The target is a Nudix hydrolase domain-containing protein, or possibly one domain of it. Its site spans strands, adjoining loops and a short helical stretch, mixing hydrophobic side chains with arginines and other polar residues.

Target sequence: MKAHKDKALVYCVEAGRLLVFRHVDYSFEEVGIQVPGGSVRSGETPEAAALRELCEETGHDTFVIERELGSDTYDITPYRAEIQNRHFYLARPTAPLPARWFAEEAHDGTAPPTRLEFFWIPLTQGHVLQSGQGALLGAID

Starting nanobody: QVQLVESGGGLVQAGGSLRLSCAASGSDDGFVWMGWYRQAPGKQRELVAAIIIDVITFYADSVKGRFTLSRDNAKNTVYLQMNSLKPEDTAVYYCNVADLNDYWGQGTQVTVSS

Predicted complex (target, then binder):
């Protein structure tokens, strides 16, 4: 019944702050605050997916992946009937980024783009992240 | 340099109310995080309530329905209205605001007697 998918998730960190986003058109209770990430494509490594998703979602290409932090299995029900094998990566910006900015996540169909707002939270506040996305924050040195 | 001035703490009987305020000075930037933490003796500092990017308000489960966080952007001031106070709300309350940098107040004592 439940699908199994590989996901890459990114902790982009600078000066003790974690890069996160919200969906502009949805409430905190509906979708919460998230870190960049997405599905690992066929023929793609999780690390390549992490960098690709980070760049695509933020609209910036000024990042490096520093290392893999680990993985975690997560049942994202009820949002979808899906079990995620999550691969977590530490990243940092290679150029200054704004304190907050808007971006759009394009879709491959006729649906309108998803509107995102990126911002920074204290790294120690991972408990506000949606769906257990803060699970590997403790692995950051 | 950002300075935070906290006020409104004190001693109150259980069931009473207090209003904390925190005024930020020394910056004209918009803060993406404004809120309150508390620390009871022998416990870790915990997030009580925060306004995040001026659109998301978070409350710890222990204070939902009793505490209300609000912001006056013109004064760069955040307020925590604390109603129906309980002895377990006794703690030092710290104002916390952030842009790309993280700023903390000195703390204000709240004591709720039974």
């Amino acid at each position: 019944m439940k699908a199994h998918k590989d996901k890459a998730l990114v902790y982009c960190v600078e000066a003790g702050r974690l890069l996160v986003f919200r969906h502009v058109d949805y409430s905190f209770e509906e979708v919460g605050i998230q870190v960049p990430g997405g599905s690992v494509r066929s023929g793609e490594t999780p690390e390549a997916a992490a960098l690709r998703e980070l760049c695509e979602e933020t609209g910036h290409d000024t990042f490096v992946i520093e290392r893999e932090l680990g993985s975690d299995t997560y049942d994202i029900t009820p949002y979808r009937a899906e079990i995620q094998n999550r691969h977590f990566y530490l990243a940092r910006p290679t150029a200054p980024l704004p304190a907050r900015w808007f971006a759009e996540e394009a879709h491959d169909g006729t649906a309108p783009p998803t509107r995102l707002e990126f911002f920074w939270i204290p790294l120690t506040q991972g408990h506000v992240l949606q769906s257990g996305q803060g699970a590997l924050l403790g692995a950051i040195d | 340099q950002v300075q935070l001035v906290e006020s409104g703490g004190g001693l109150v009987q259980a069931g009473g109310s207090l209003r904390l305020s925190c005024a930020a000075s020394g910056s004209d930037d918009g803060f993406v995080w404004m809120g309150w933490y508390r620390q009871a003796p022998g416990k870790q500092r915990e997030l009580v309530a925060a306004i995040i990017i001026d659109v998301i308000t978070f409350y710890a489960d222990s204070v939902k329905g009793r505490f209300t966080l609000s912001r006056d952007n013109a004064k760069n001031t955040v307020y925590l209205q604390m109603n129906s106070l309980k002895p377990e709300d006794t703690a030092v309350y710290y104002c916390n605001v952030a842009d790309l940098n993280d700023y903390w107040g000195q703390g204000t004592q709240v004591t709720v007697s039974s």

Numbering is sequential along each chain, with no antibody scheme. Nothing here was made or tested; all structures and binding outcomes are computed. Each candidate is built from and compared with the parent, the best design so far.

## Candidate 1

Does threonine in place of the binder's Ile53 compromise binding?

Result: Yes, predicted binding suffers. In CDR2, Ile53 lies against target Arg22, Arg100 and Phe119, with a backbone hydrogen bond to Arg100. Threonine yields no reliable pose and is probably too small and polar here.

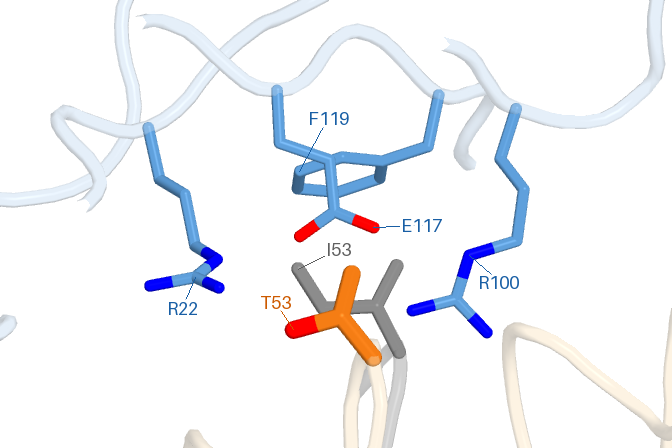
Threonine (orange) replaces Ile53 (gray) near target Arg22, Arg100 and Phe119 (blue). Throughout, dashed lines are the polar contacts of just the one model drawn; some don't hold up in repeat predictions, and the text doesn't count them.

## Candidate 2

Is a binder with threonine in place of Val32 and phenylalanine in place of Ala98 preferable?

Result: Yes, it is predicted to bind better and becomes the parent. In CDR3, Ala98 only grazes target Arg17, whereas phenylalanine meets Arg17, Trp120, Ile121 and Pro122, plausibly filling vacant space. Position 32, in CDR1, stays peripheral. The mutations share the credit.

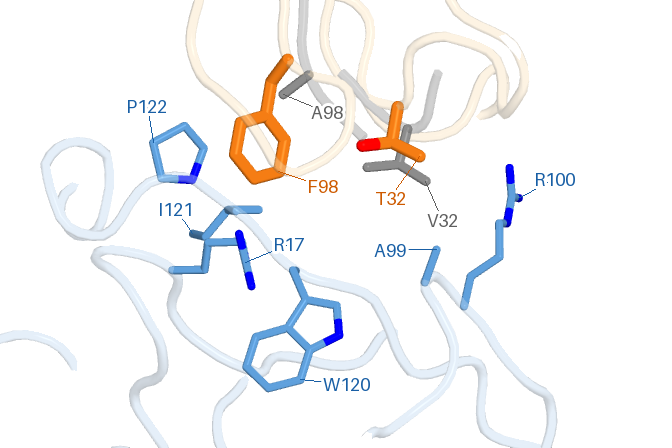
Phe98 and Thr32 near target Arg17, Trp120, Ile121 and Pro122.

## Candidate 3

Are isoleucine in place of the binder's Thr57 and arginine in place of Leu100 a downgrade?

Result: No, a predicted lateral move, so the parent stays. In CDR3, arginine keeps leucine's backbone hydrogen bond to target Arg17, but brings like charges together and loses target Ala99 and Trp120. Ile57, in CDR2, newly brushes target Phe28. The contacts leave the tolerance unexplained.

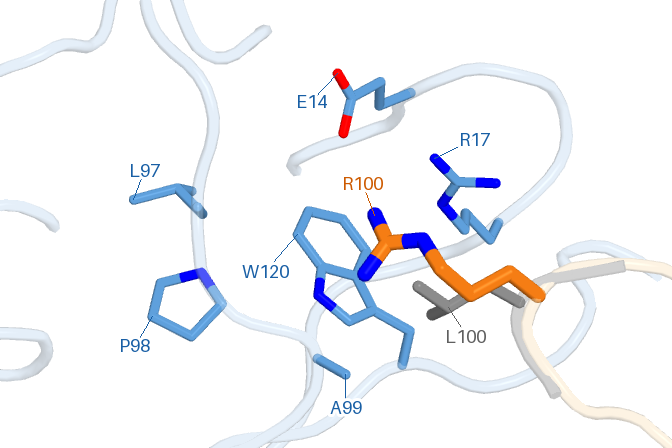
Arginine replaces Leu100 near target Arg17, Ala99 and Trp120.

## Candidate 4

Should leucine in place of the binder's Ile56 and phenylalanine in place of Asp102 boost binding?

Result: No, expect a decline. In CDR2, Leu56 keeps target Phe28 and Ile33 but loses Arg22. In CDR3, Phe102 rests on target Pro122, which aspartate only skimmed, while the binder's framework Leu47 leaves target His127. Either mutation could be responsible.

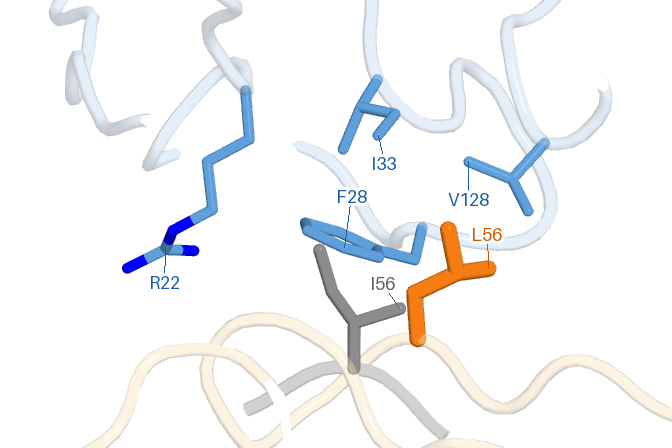
Leucine replaces Ile56 near target Arg22, Phe28 and Ile33.

## Candidate 5

Does serine in place of the binder's Thr32 compromise binding?

Result: No, predicted binding is intact, and the parent stays. Threonine grazes target Arg100 and Trp120, serine only Trp120. The missing methyl group apparently matters little.

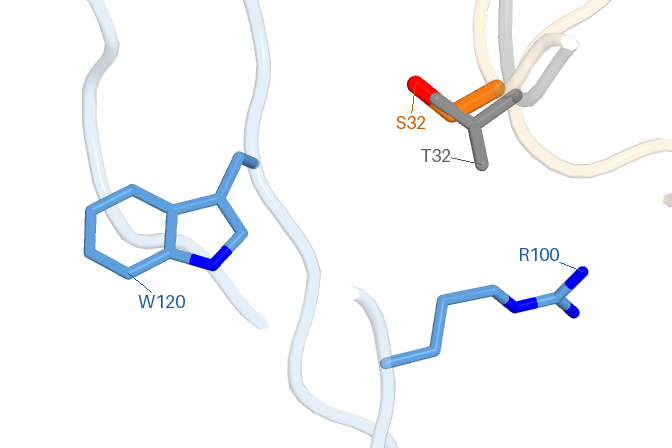
Serine replaces Thr32 near target Arg100 and Trp120.

## Candidate 6

Is a binder with tryptophan in place of Asp29 and isoleucine in place of Phe58 preferable?

Result: Yes, it binds better in the prediction and is carried forward. In CDR1, Trp29 reaches target Ala99, where aspartate had no steady partner. In CDR2, Ile58 keeps target Phe28 but releases Val128, which the binder's Trp33 picks up while leaving target Ile121. Added nonpolar contact may help, though neither mutation is isolated.

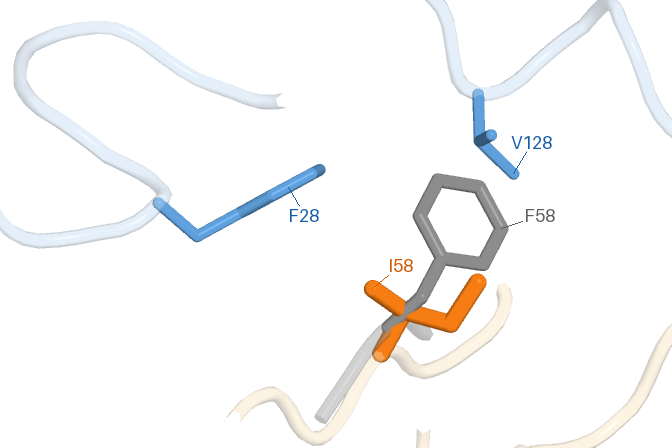
Isoleucine replaces Phe58 near target Phe28 and Val128.

## Candidate 7

Are lysine in place of the binder's Thr32 and tyrosine in place of Trp33 a downgrade?

Result: Yes, a large predicted downgrade. Lys32 forms a salt bridge with target Glu117 but sits near the like-charged target Arg100. Its CDR1 neighbor Tyr33 trades target Val128 for Pro122. The pose shifts, and the binder's framework Tyr37 loses its hydrogen bond to target Gln125, suggesting that the disruption outweighs the new ion pair.

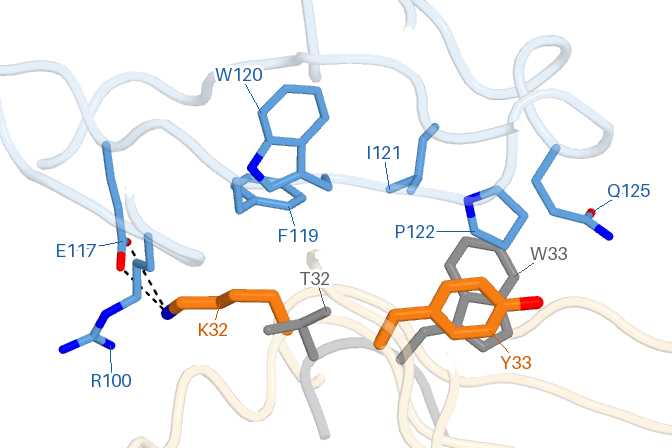
Lys32 and Tyr33 near target Arg100, Glu117, Pro122 and Gln125.

## Candidate 8

Should histidine in place of the binder's Trp33 and valine in place of Phe98 boost binding?

Result: No, expect a steep decline. No trustworthy pose emerges. The two large aromatics cover target Arg17, Trp120 to Pro122, Gln125 and Val128, so shrinking both probably removes too much packing.

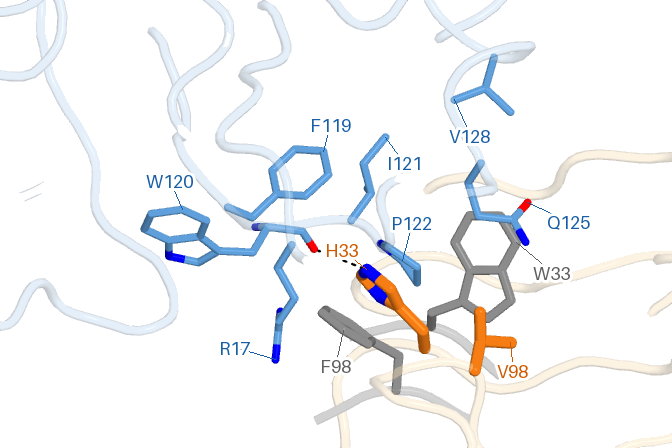
His33 and Val98 near target Trp120, Ile121, Pro122 and Gln125.

## Candidate 9

Do aspartate in place of the binder's Phe98 and tryptophan in place of Leu100 compromise binding?

Result: Yes, modelled binding weakens. Of phenylalanine's partners, Asp98 retains only target Pro122, and its charge probably suits this largely nonpolar patch poorly. Trp100 holds target Arg17 but, despite its size, loses Ala99 and Trp120.

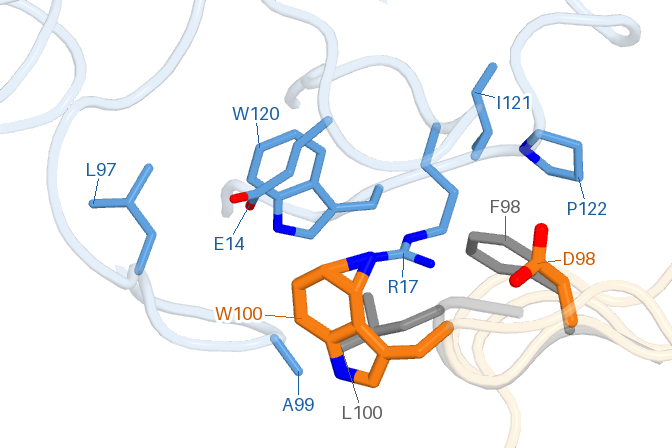
Asp98 and Trp100 near target Arg17, Trp120 and Pro122.

## Candidate 10

Is a binder with methionine in place of Ile53 and lysine in place of Val55 preferable?

Result: No, the parent is predicted to bind better. Met53 exchanges target Arg22 for Glu117 and loses the backbone hydrogen bond to target Arg100. Lys55, also in CDR2, touches target Arg22 as valine did, but may be repelled by its charge.

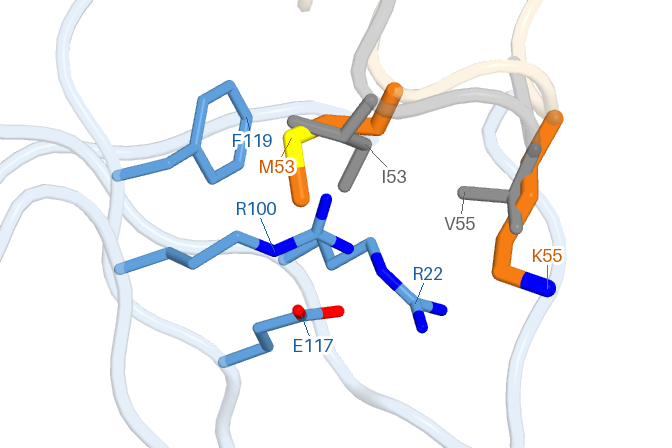
Met53 and Lys55 near target Arg22, Arg100 and Glu117.

## Candidate 11

Are valine in place of the binder's Thr32 and alanine in place of Phe98 a downgrade?

Result: Yes, restoring these starting residues is a predicted downgrade. Val32 remains marginal, while Ala98 reaches only target Pro122. The binder's Leu100 also loses its hydrogen bond to target Arg17, so the ring may help position the surrounding loop.

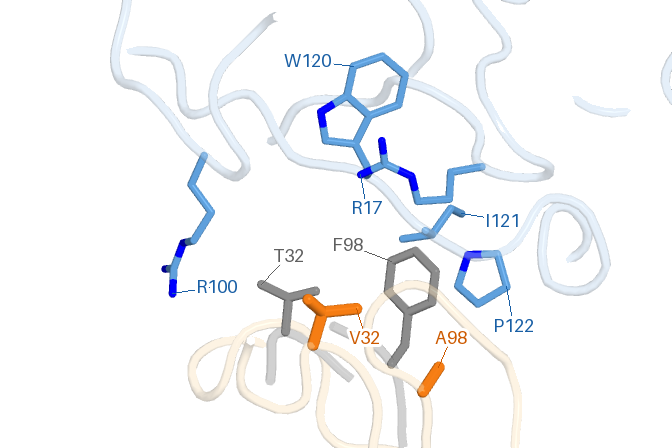
Ala98 and Val32 near target Arg17, Trp120 and Pro122.

## Candidate 12

Should methionine in place of the binder's Thr32 and valine in place of Phe98 boost binding?

Result: No, expect a drop. Met32 settles against target Trp120, but Val98 keeps only target Pro122, and the binder's Leu100 again loses its hydrogen bond. The added contact seems unable to replace the ring.

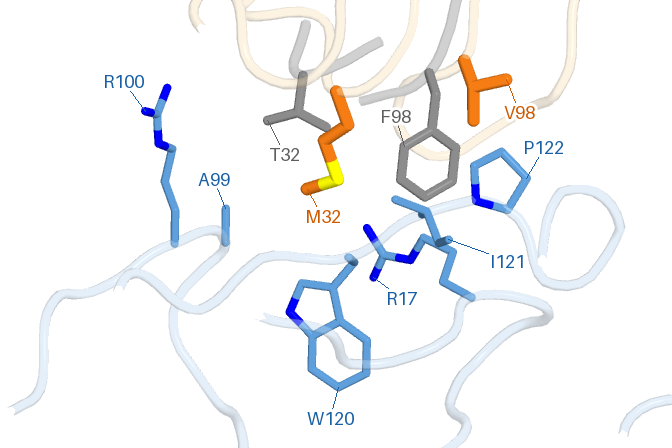
Val98 and Met32 near target Arg17, Trp120 and Pro122.

## Candidate 13

Do leucine in place of the binder's Ile53 and aspartate in place of Val55 compromise binding?

Result: Yes, computed binding falls. Leu53 swaps target Arg100, hydrogen bond included, for Glu117. Asp55 forms a salt bridge with target Arg22, while the binder's Ile56 loses that arginine. Stripping water from the charges may cost more than pairing them returns.

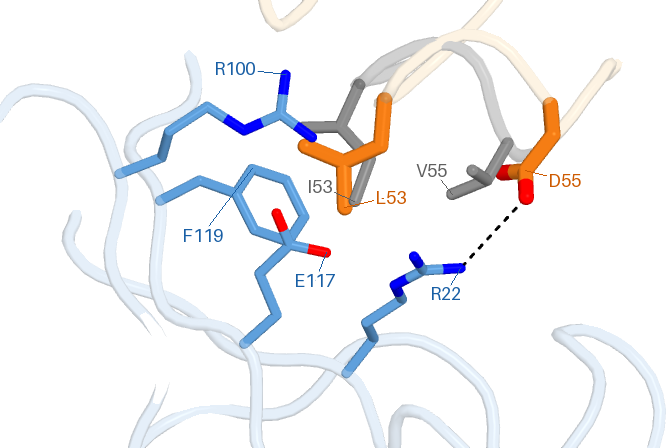
Leu53 and Asp55 near target Arg22, Arg100 and Glu117.

## Candidate 14

Is a binder with asparagine in place of Asp102 preferable?

Result: Yes, it is predicted to bind far better and becomes the parent. Aspartate's starting salt bridge with target Arg17 is already gone in the outgoing parent, where it rests on target Pro122. Asparagine keeps that contact and adds a hydrogen bond to target Gln125, probably benefiting from a neutral amide that can donate as well as accept. The binder's Trp33 also regains target Ile121, and Tyr37 bonds to target His127.

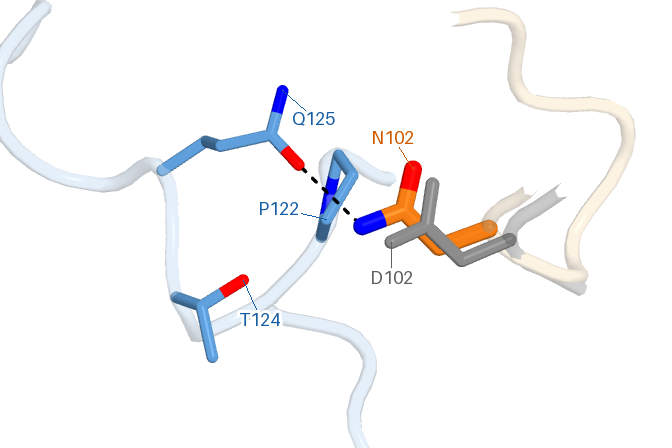
Asparagine replaces Asp102 near target Pro122 and Gln125.

## Candidate 15

Is proline in place of the binder's Thr32 a downgrade?

Result: Yes, a severe one in the prediction. Proline makes no steady contact, the binder's Trp33 loses target Ile121, and Tyr37 loses its bond to target His127. Since serine is tolerated, the likely problem is proline's constraint on the CDR1 backbone.

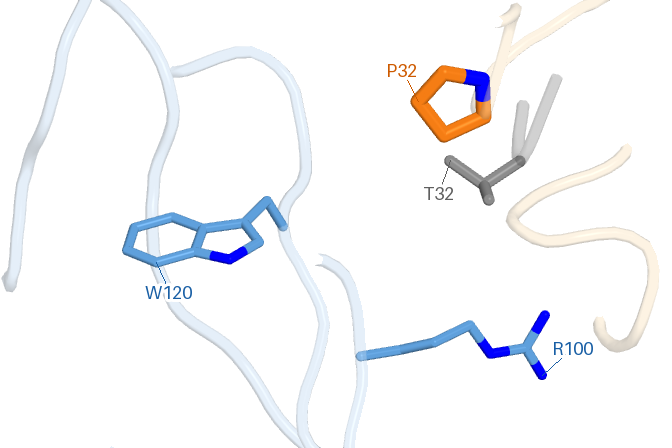
Proline replaces Thr32 near target Arg100 and Trp120.

## Candidate 16

Should leucine in place of the binder's Ile53 and valine in place of Phe98 boost binding?

Result: No, expect a sharp decline. Leu53 keeps isoleucine's packing partners and adds target Glu117, but lacks the backbone hydrogen bond. Val98 gives up target Arg17, Trp120 and Ile121, the larger loss of contact.

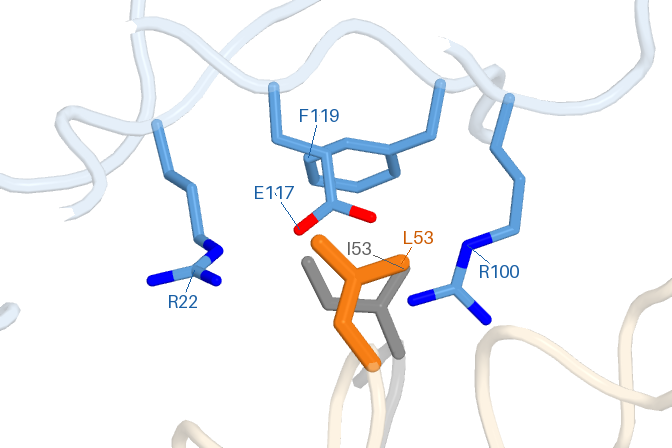
Leucine replaces Ile53 near target Arg22, Arg100, Glu117 and Phe119.

## Candidate 17

Does leucine in place of the binder's Ile53, alone, compromise binding?

Result: No, predicted binding holds, and the parent stays. Leucine keeps target Arg22 and Phe119 while trading Arg100 for Glu117. Branched nonpolar bulk thus seems more important than the backbone hydrogen bond, and suspicion in candidates 13 and 16 shifts to Asp55 and Val98.

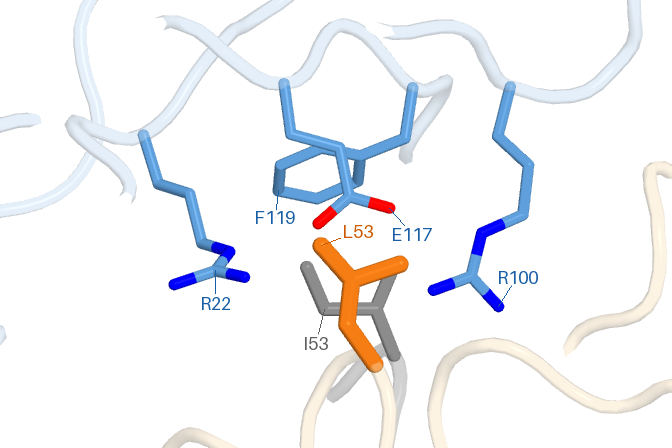
Leucine replaces Ile53 beside target Arg22, Glu117 and Phe119.

## Candidate 18

Is a binder with valine in place of Phe98, alone, preferable?

Result: No, the parent is predicted to bind far better. Valine still touches target Arg17, Trp120 and Pro122 but misses Ile121. Hydrogen bonds from the binder's Tyr37 to target His127 and from its Asn96 to target Gln125 vanish too. The ring appears to support the wider interface.

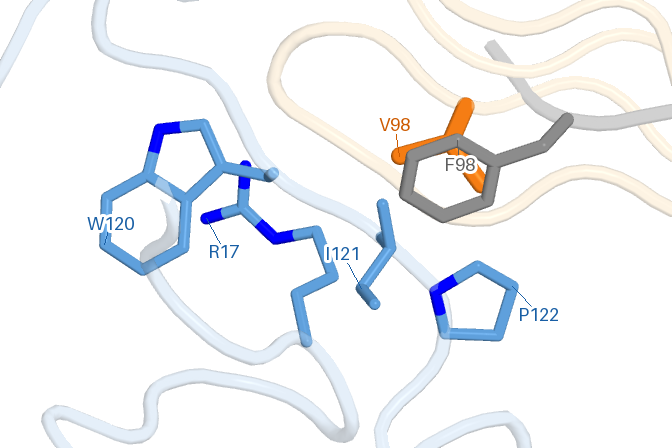
Valine replaces Phe98 near target Arg17, Trp120, Ile121 and Pro122.

## What the target wants

The best design overall is candidate 14, which carries Trp29, Thr32, Ile58, Phe98 and Asn102 and is predicted to bind far better than the start, with a confidently modelled interface.

Final nanobody: QVQLVESGGGLVQAGGSLRLSCAASGSDWGFTWMGWYRQAPGKQRELVAAIIIDVITIYADSVKGRFTLSRDNAKNTVYLQMNSLKPEDTAVYYCNVFDLNNYWGQGTQVTVSS

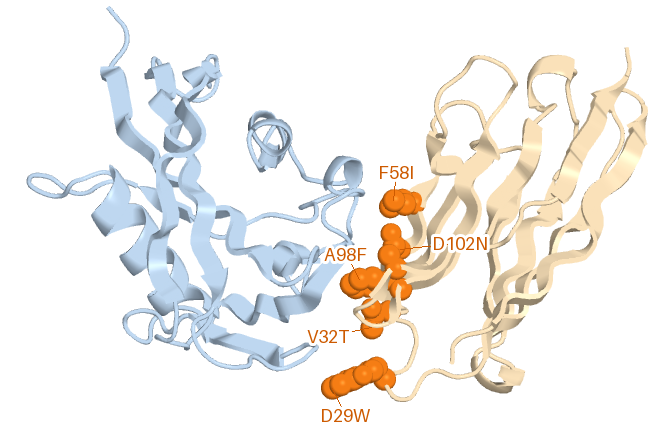
The final complex, with the target pale blue, the binder pale orange and mutated side chains as orange spheres.

The predictions favor a large aromatic at binder position 98, against target Arg17 and Trp120 to Pro122, and a neutral amide at 102, bonding to target Gln125. The binder's Tyr37 and Asn96 complete that polar network. Its Trp33 covers target Ile121, Pro122, Gln125 and Val128, though it is never changed alone.

In CDR2, they favor isoleucine or leucine at 53 against target Arg22 and Phe119, with nonpolar residues at 55, 56 and 58 along target Arg22, Phe28, Ile33 and Val128. Binder position 32 accepts threonine or serine, and position 100 appears more forgiving than 98.

They disfavor shrinking binder residue 98, threonine at 53, proline at 32 and, less certainly, either charge at 55. Neither candidate that adds a salt bridge improves predicted binding, so avoid giving up a close fit to gain one.